The target was NAD kinase (nadK) from Syntrophomonas wolfei subsp. wolfei.

Target sequence: MKIILVNNRFKENTEKKAQEIAGQLSALNVEVIIDNGLDEPYAGTVDFIMVLGGDGTMLRAARRYGQRAIPVLGVNMGTVGFLSNIEINELAEYLPLILREEYSLEARMMLEVAVFQQQSLLTRVFCLNELLLRSNSPRMLSFALEISGQKLEPYRGDGLIVSTTTGSTAYSLSAGGPIADPQLDAFIVTPVASHIINKRPLVVSPEREISLHLLEEREAIIGIDGQIKMDFGAENRVLIKRAPHPLLMVNLKAKPFFTSIDRSLQRQ

Starting antibody Fv, with heavy chain (HC) and light chain (LC) each numbered sequentially: VH: QVQLVESGGGVVQPGRSLRLSCTASGFTFSNYGVHWVRQAPGKGLEWVAAISYEGSNKYYAESVKGRFTISRDNSKNILFLQMDSLRLEDTAVYYCAKDHLWFGKSSYGMDVWGQGTLVTFSS VL: DIQMTQSPSSVSASVGDRVTITCRASQGISSWLAWYQQKPGKAPKLLIYAARSLQSGVPSRFSGSGSGSDFTLTISSLQPEDFATYYCQQANSYPLTFGGGTKVEHK

Predicted starting complex, target first:
Amino acid sequence: MKIILVNNRFKENTEKKAQEIAGQLSALNVEVIIDNGLDEPYAGTVDFIMVLGGDGTMLRAARRYGQRAIPVLGVNMGTVGFLSNIEINELAEYLPLILREEYSLEARMMLEVAVFQQQSLLTRVFCLNELLLRSNSPRMLSFALEISGQKLEPYRGDGLIVSTTTGSTAYSLSAGGPIADPQLDAFIVTPVASHIINKRPLVVSPEREISLHLLEEREAIIGIDGQIKMDFGAENRVLIKRAPHPLLMVNLKAKPFFTSIDRSLQRQ
Amino acid sequence: QVQLVESGGGVVQPGRSLRLSCTASGFTFSNYGVHWVRQAPGKGLEWVAAISYEGSNKYYAESVKGRFTISRDNSKNILFLQMDSLRLEDTAVYYCAKDHLWFGKSSYGMDVWGQGTLVTFSS
Amino acid sequence: DIQMTQSPSSVSASVGDRVTITCRASQGISSWLAWYQQKPGKAPKLLIYAARSLQSGVPSRFSGSGSGSDFTLTISSLQPEDFATYYCQQANSYPLTFGGGTKVEHK
Repeated sequence: MKIILVNNRFKENTEKKAQEIAGQLSALNVEVIIDNGLDEPYAGTVDFIMVLGGDGTMLRAARRYGQRAIPVLGVNMGTVGFLSNIEINELAEYLPLILREEYSLEARMMLEVAVFQQQSLLTRVFCLNELLLRSNSPRMLSFALEISGQKLEPYRGDGLIVSTTTGSTAYSLSAGGPIADPQLDAFIVTPVASHIINKRPLVVSPEREISLHLLEEREAIIGIDGQIKMDFGAENRVLIKRAPHPLLMVNLKAKPFFTSIDRSLQRQ
Repeated sequence: QVQLVESGGGVVQPGRSLRLSCTASGFTFSNYGVHWVRQAPGKGLEWVAAISYEGSNKYYAESVKGRFTISRDNSKNILFLQMDSLRLEDTAVYYCAKDHLWFGKSSYGMDVWGQGTLVTFSS
Repeated sequence: DIQMTQSPSSVSASVGDRVTITCRASQGISSWLAWYQQKPGKAPKLLIYAARSLQSGVPSRFSGSGSGSDFTLTISSLQPEDFATYYCQQANSYPLTFGGGTKVEHK
């Protein structure tokens, strides 16, 4: 059995704990690859991914490995978020179940984001939470949104968020979007400081294609999961679809989403 | 540098067929929706047909639906209009035009136009 | 089909005049309106798209306004090269439709 341990390279206690866990797994004849974010993603075949840290570390793991259909377990190392399943002090208790593959999987929709510059594909990324389009100056944006070729009235304001249901508790929520059940597949389209009164958040079928482009020359930014940032201007366009594969999240311990909402949001 | 050139216009008899072509250069043709627009002598502009950048969506004015067929060959950078069952009211200069928006499946305006090709009828 | 009604059908004006052309849609088209200029024997030229967005290379004396059903093209100070016919065009939904045109001619 081969496992990837994903940790955060900027937190020394997570690195020490990852080495400790790797030693325990090696003693059980488990091959361990550590991904601390410094190297390219491991390209070889693996059976399982263990994420040591909070939601941010999970977002990076999802972007790196989410399209490979590998089970991913979130292990909380301090602050409880939305994406961890067990606590670090429970890992020894659940390790036998992990090794015997005695767990359920929960599918979480991801976004496929293609960004173009002057008609050429600049990058293609997959993300778990959201794409953010926002102004990078004091001036508001004027931009077009298409949903499966259907144009809405132009947006005017600070920007727009296109999120998954998993991302509904992230930036989309702060911008006035709804909290969504992460078991649903949908896009949530949330305006940011809209000047247009009738622009409300939209919940959109995951089968739709979404595109964005500026109607006037302005300095803007595309943000991905709050962790990747790129310049965006009048010569750029973004296309968003449901990613081919969902993130497969491991469920070892029941985590009731609805009864934990207030506690999880207070930690944000 | 960005150019559209129509061809295939001429004098025809009513009820016959004619095929117009539009050759594109100086831009990536396959990134854009394209249109046919016509203008009868001394009259205003009339939109005729459009096709999406990948060729999957086709749209027609009611006056030509069932008689005209729009198509494109992205490997050769050519737009076509097959005009069947021609009528006297189809007399016009026919323009091809590029939509402003790359990779769009809807129209944002037509920013580059050809010079036009004339379709008329013999008596 | 969405009908586009332009007025006036013609305008007599002098160089330096402010010229205003209106366009009305038979139903709401949001801001999805384009304006074109056409000179005799020439293809149309795009001036404005999305009601108010100025096309690259178009002089700033041209401006567009309006949303919903009522739209205006304004030439703030008419120049000799602006004598032409102007068309509006809705781009809200297929089939696309043009207005009847407004001829701006020398007084």

All structures and binding changes described here were computed, not measured.

## Trial 1: HC K105R and S107N

With HC K105R and S107N in place, predicted binding stayed equally poor. Both mutations lay in CDR-H3, one keeping a positive charge and the other enlarging a polar side chain. Neither the starting design nor the variant could be placed reliably on the target, so there were no contacts to compare. The starting design remained the baseline.

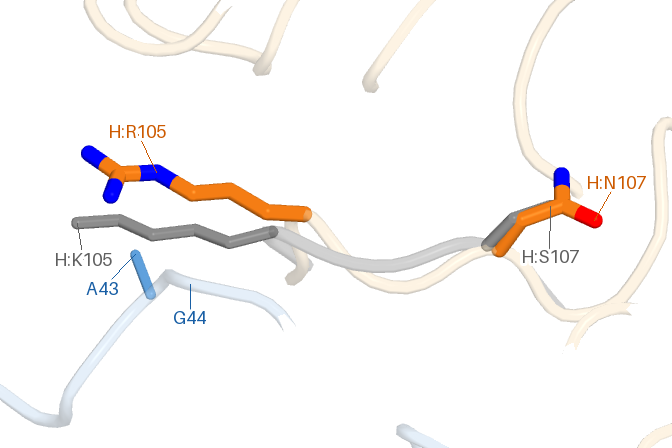
HC K105R and S107N near target Ala43 and Gly44, with the old binder laid onto the new pose, old side chains in gray, new ones in orange and target residues in blue. These views use one predicted model apiece and draw its polar contacts as dashes; the text counts only contacts that most of the models share.

## Trial 2: HC Y32F

Predicted affinity for the HC Y32F variant stayed just as poor. The mutation removed a hydroxyl from an aromatic ring in CDR-H1. The antibody's position remained uncertain, and the baseline was kept.

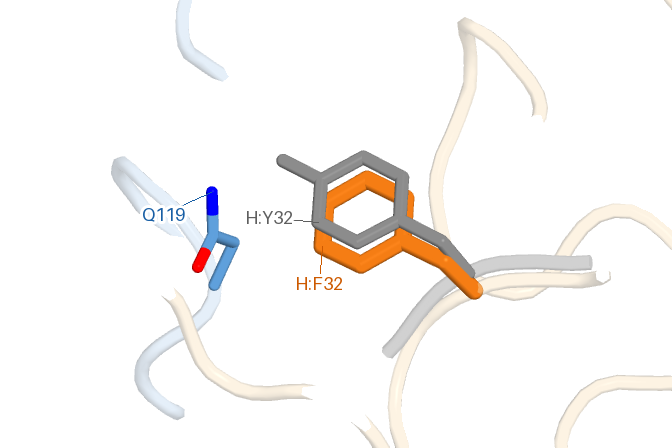
HC Y32F, shown with target Gln119.

## Trial 3: LC W32F

When LC W32F was introduced, modelled binding held at the same poor level. A smaller aromatic side chain in CDR-L1 still gave no trustworthy complex, and the mutation was dropped.

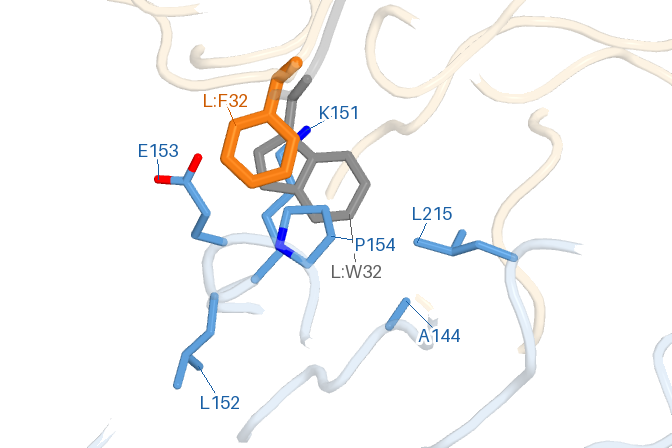
LC W32F among target residues including Lys151, Leu152, Pro154 and Leu215.

## Trial 4: HC V34M and G104S

The effect of HC V34M and G104S on predicted binding was strongly positive. A defined pose appeared, in which HC Ser104 in CDR-H3 hydrogen-bonded to Glu146 on a target strand. HC Met34 in CDR-H1 made no consistent contact with the target.

Serine offers a carboxylate the hydroxyl that glycine lacks, and it also restricts backbone motion. That made it the likelier contributor, although the mutations were not tested separately. Both entered the baseline.

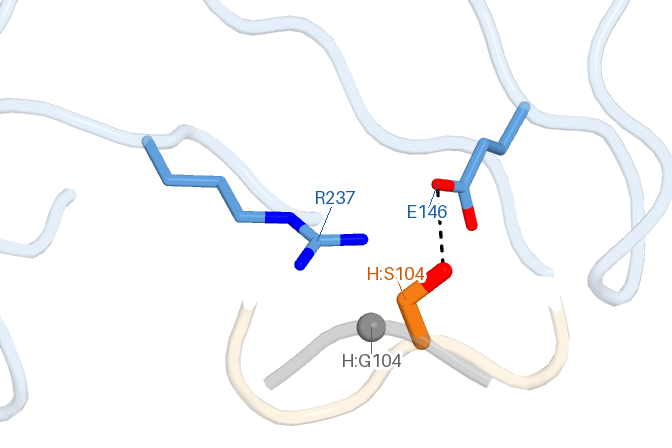
HC G104S, shown with target Glu146 and Arg237.

## Trial 5: HC M34V and K105R

With HC M34V and K105R installed, the antibody was predicted to be a roughly equivalent binder. HC Val34, like the methionine, had no lasting target contact. HC Lys105 had only grazed target Gly149, and arginine brushed both Gly149 and Glu209 as the pose shifted.

HC Met34 therefore seemed dispensable, at least alongside this arginine, which supported a role for HC Ser104. The baseline was unchanged.

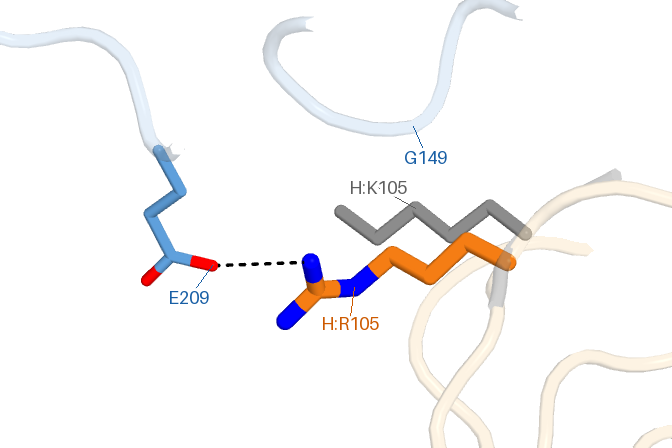
HC K105R beside target Gly149 and Glu209.

## Trial 6: HC M34V, S104G and K105W

The computed affinity of the HC M34V, S104G and K105W variant decreased sharply. The defined pose disappeared. Glycine could not supply the side-chain hydrogen bond to target Glu146, a plausible cause, but bulky tryptophan replacing the lysine near target Gly149 might also have interfered. None of the mutations was kept.

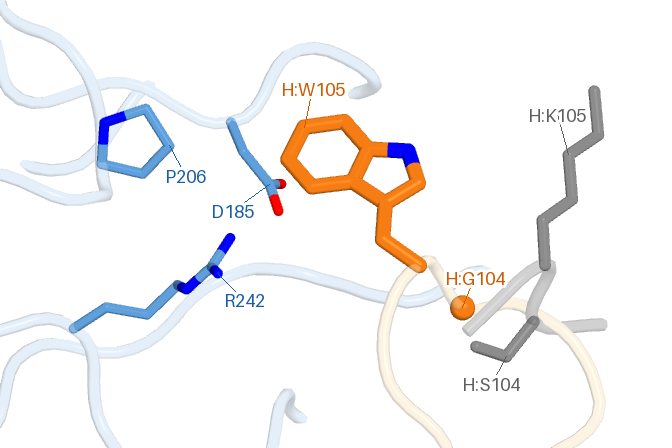
HC K105W and S104G with target Asp185, Pro206 and Arg242, the old binder overlaid on the new pose.

## Trial 7: HC N31T and S106N, LC W32D

With HC N31T, HC S106N and LC W32D in place, predicted binding fell steeply. In the baseline, HC Asn31 hydrogen-bonded to target Gln119, while HC Ser106 hydrogen-bonded to and rested against target Lys151. LC Trp32 packed against target Lys151, Pro154 and Leu215.

The variant had no reliable placement and was discarded. Aspartate might seem a good partner for lysine, but it cannot replace tryptophan's broad nonpolar face. With the hydrogen-bonding residues altered too, no single mutation could be blamed.

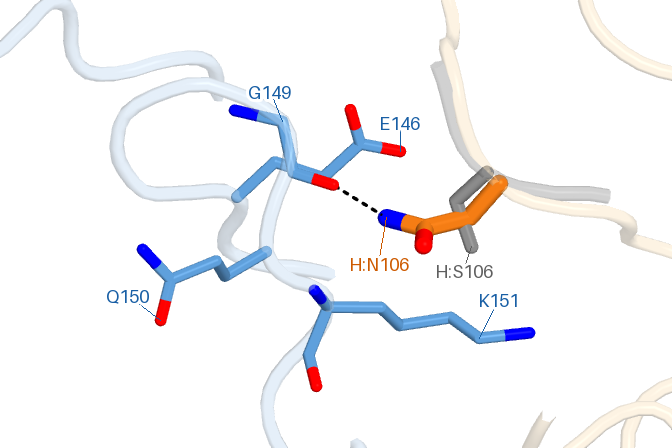
HC S106N, shown with target Glu146, Gly149, Gln150 and Lys151.

## Trial 8: HC N31S and S104D, LC A50E

Predicted affinity for the variant carrying HC N31S, HC S104D and LC A50E went far down. No dependable pose remained, so any explanation rested on the old contacts. HC Asp104 would have faced a like charge in target Glu146, and LC Glu50 in CDR-L2 brought a charge where alanine had lain against target Leu215. HC Ser31 may also have been too short to reach target Gln119. The baseline stood.

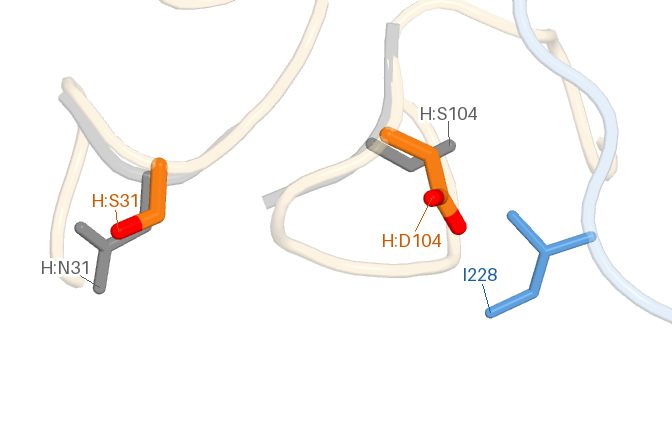
HC S104D and N31S with target Ile228, the old binder superimposed on the new pose.

## Trial 9: HC Y32F and K105H, LC S53T

Introducing HC Y32F, HC K105H and LC S53T gave slightly tighter modelled binding. HC Phe32 packed against target Gln119, to which tyrosine had hydrogen-bonded. HC His105 remained peripheral, adding glancing contacts with target Glu146 and Glu209 to the one with Gly149. In CDR-L2, LC Thr53 retained a hydroxyl and the hydrogen bond to the backbone of target Leu215.

Elsewhere, the backbone of HC Phe103 gained a hydrogen bond to target Arg237. The small benefit could not be assigned to one mutation, and all three joined the baseline.

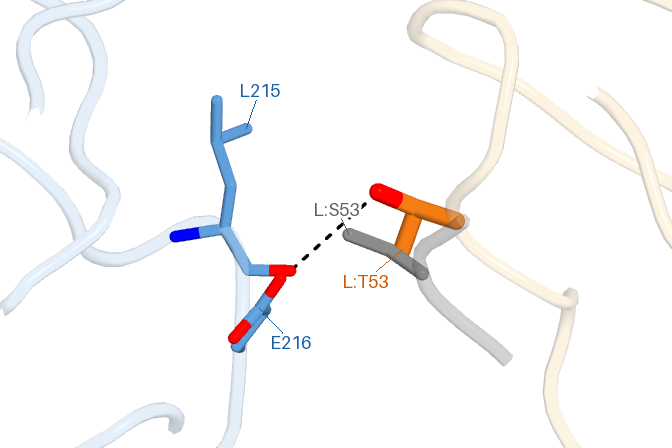
LC S53T next to target Leu215 and Glu216.

## Trial 10: HC H105R, LC G28R

The computed effect of HC H105R and LC G28R on binding was strongly negative. The antibody lost its well-defined position, although HC His105 had touched the target only lightly and LC Gly28 in CDR-L1 had made no persistent contact. The contacts did not explain the loss, and neither mutation was retained.

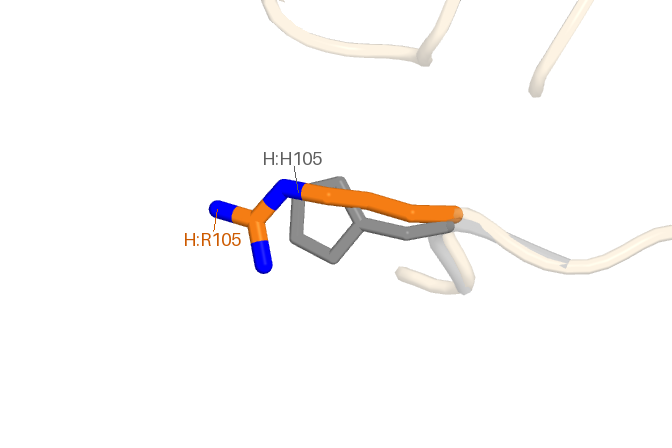
HC H105R with the old binder laid onto the new pose and no target residue near enough to draw.

## Trial 11: HC L101I and W102Y

With HC L101I and W102Y installed, the antibody was predicted to be a far superior binder. In CDR-H3, HC Ile101 packed against target His213 and Arg237, as leucine had. HC Tyr102 kept tryptophan's packing against target Gln118, Gln119 and Arg237, along with the hydrogen bond from its own backbone to Arg237. It added packing against target Phe116, and its side chain hydrogen-bonded to the backbone of Arg237, whereas tryptophan had bonded to that of Gln118. HC Tyr108 also gained contact with target Ala144.

Tyrosine's smaller ring and terminal hydroxyl may have suited the target strands better, though branched isoleucine could also have helped shape the loop. The pair was carried into the baseline.

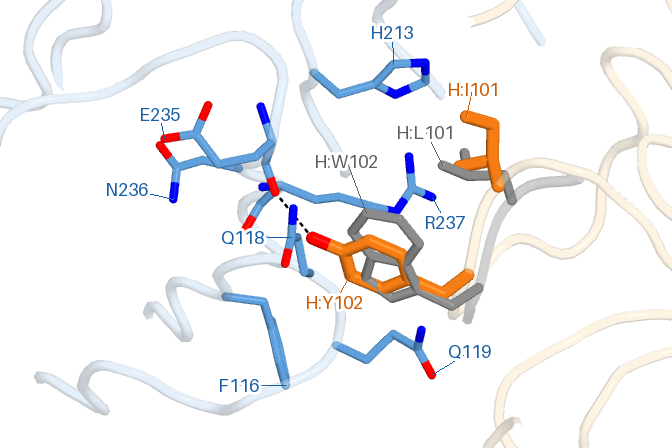
HC W102Y and L101I among target residues including Phe116, Gln118, Gln119, His213 and Arg237.

## Trial 12: HC S104L

The HC S104L variant's predicted affinity for the target decreased greatly. Leucine packed against target Glu146 and Arg237 but could not make serine's hydrogen bond. Its neighbors suffered too: HC Ile101 lost contact with target His213, HC Tyr102 lost target Gln118, and HC Phe103 lost its backbone bond to target Arg237.

A new hydrogen bond from HC Ser106 to target Glu146 and packing of LC Trp32 against target Leu215 did not compensate. This lone mutation gave the clearest evidence that the site preferred a small polar side chain, and the baseline kept serine.

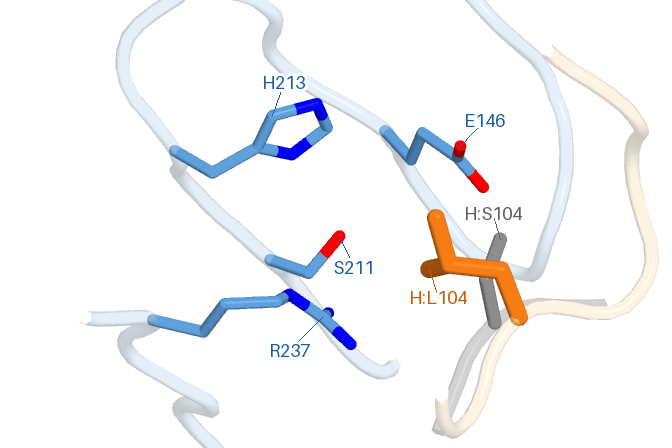
HC S104L, shown with target Glu146, Ser211, His213 and Arg237.

## Trial 13: HC G55A, Y102W and H105R

With HC G55A, Y102W and H105R in place, modelled binding fell markedly. HC position 55 in CDR-H2 had no stable target contact before or after. HC Trp102 bonded to the backbone of target Gln118 again and reached Glu235 and Asn236, but gave up tyrosine's Phe116 packing and its bond to the Arg237 backbone. HC Ile101 lost target Arg237, HC Phe103 lost target Leu239, and HC Asn31 traded its hydrogen bond to target Gln119 for packing.

Meanwhile, HC Arg105 formed a salt bridge with target Glu209, and LC Ser30 and Ser31 hydrogen-bonded to target Glu153. These polar gains apparently counted for less than the disturbed fit along the strands. The baseline was retained.

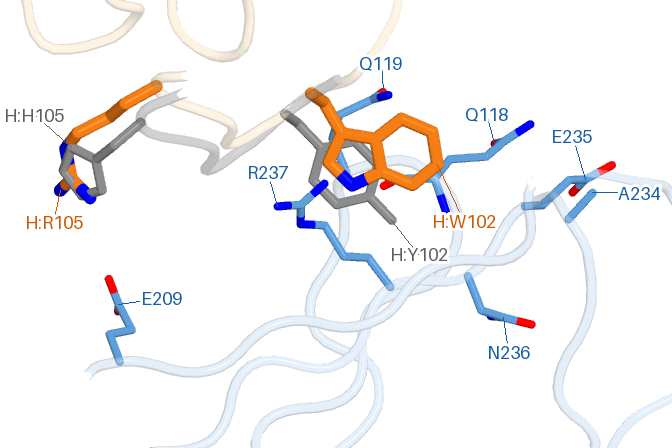
HC Y102W and H105R among target residues including Gln118, Glu209, Glu235 and Arg237.

## Trial 14: HC Y102S

Predicted affinity for the HC Y102S variant went down by a wide margin. The antibody could no longer be placed with confidence. Serine kept a hydroxyl but presumably lacked both the reach to the backbone of target Arg237 and the surface to cover target Phe116, Gln118 and Gln119. Tyrosine stayed in the baseline.

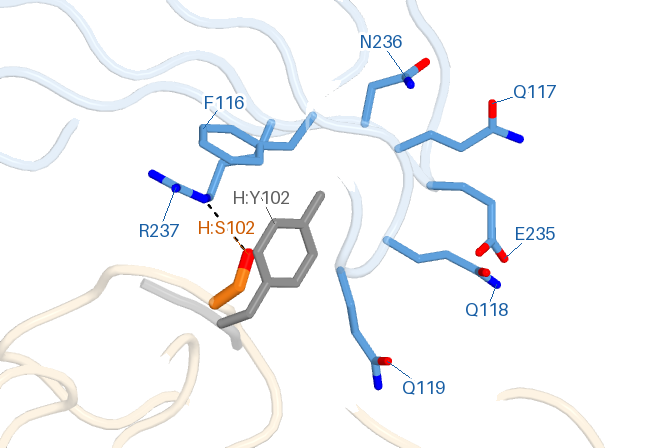
HC Y102S among target residues including Phe116, Gln118, Gln119 and Arg237.

## The resulting design

The best design was the baseline set in trial 11: VH: QVQLVESGGGVVQPGRSLRLSCTASGFTFSNFGMHWVRQAPGKGLEWVAAISYEGSNKYYAESVKGRFTISRDNSKNILFLQMDSLRLEDTAVYYCAKDHIYFSHSSYGMDVWGQGTLVTFSS VL: DIQMTQSPSSVSASVGDRVTITCRASQGISSWLAWYQQKPGKAPKLLIYAARTLQSGVPSRFSGSGSGSDFTLTISSLQPEDFATYYCQQANSYPLTFGGGTKVEHK

It carried HC Y32F, V34M, L101I, W102Y, G104S and K105H, plus LC S53T. Its predicted binding was far better than that of the starting design, with moderate confidence in the interface.

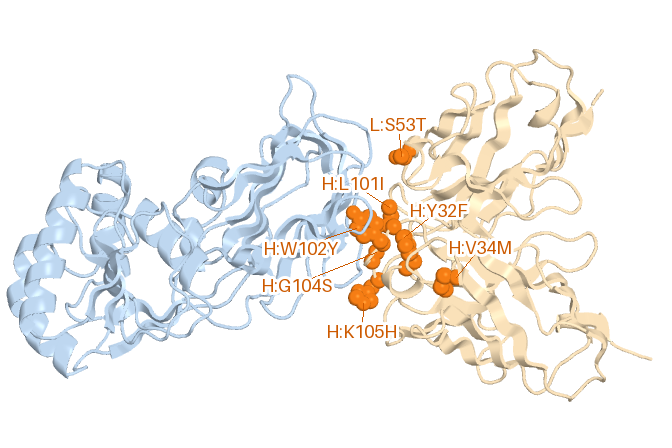
The final complex, with the target in pale blue, the binder in pale orange and side chains that differ from the start as orange spheres.

## What the predictions favored

CDR-H3 carried most of the interface. The predictions favored nonpolar and aromatic side chains at HC positions 101 to 103, lying against target Phe116, His213, Arg237 and Leu239, with backbone hydrogen bonds to Arg237. Tyrosine fared best at HC position 102, as did small, hydrogen-bonding serine at HC position 104 opposite target Glu146. HC Tyr108, never varied, also bonded to Glu146.

Target Lys151 was a second focus, met by the HC Ser106 hydroxyl, the backbones of HC Ser107 and LC Ala91, and the aromatic face of LC Trp32. On the flanks, HC Asn31 and Phe32 engaged target Gln119, while small LC Ala50 and hydroxyl-bearing LC Thr53 engaged target Leu215.

The predictions argued most directly against shrinking HC Tyr102 to serine or replacing HC Ser104 with leucine. Combined mutations cautioned, less specifically, against glycine or aspartate at HC position 104, tryptophan at HC position 102, and acidic residues at LC positions 32 and 50. Arginine at HC position 105 never accompanied an improvement, even when it formed a salt bridge. Overall, the predictions favored preserving the close fit of CDR-H3 over adding charged contacts at its edge.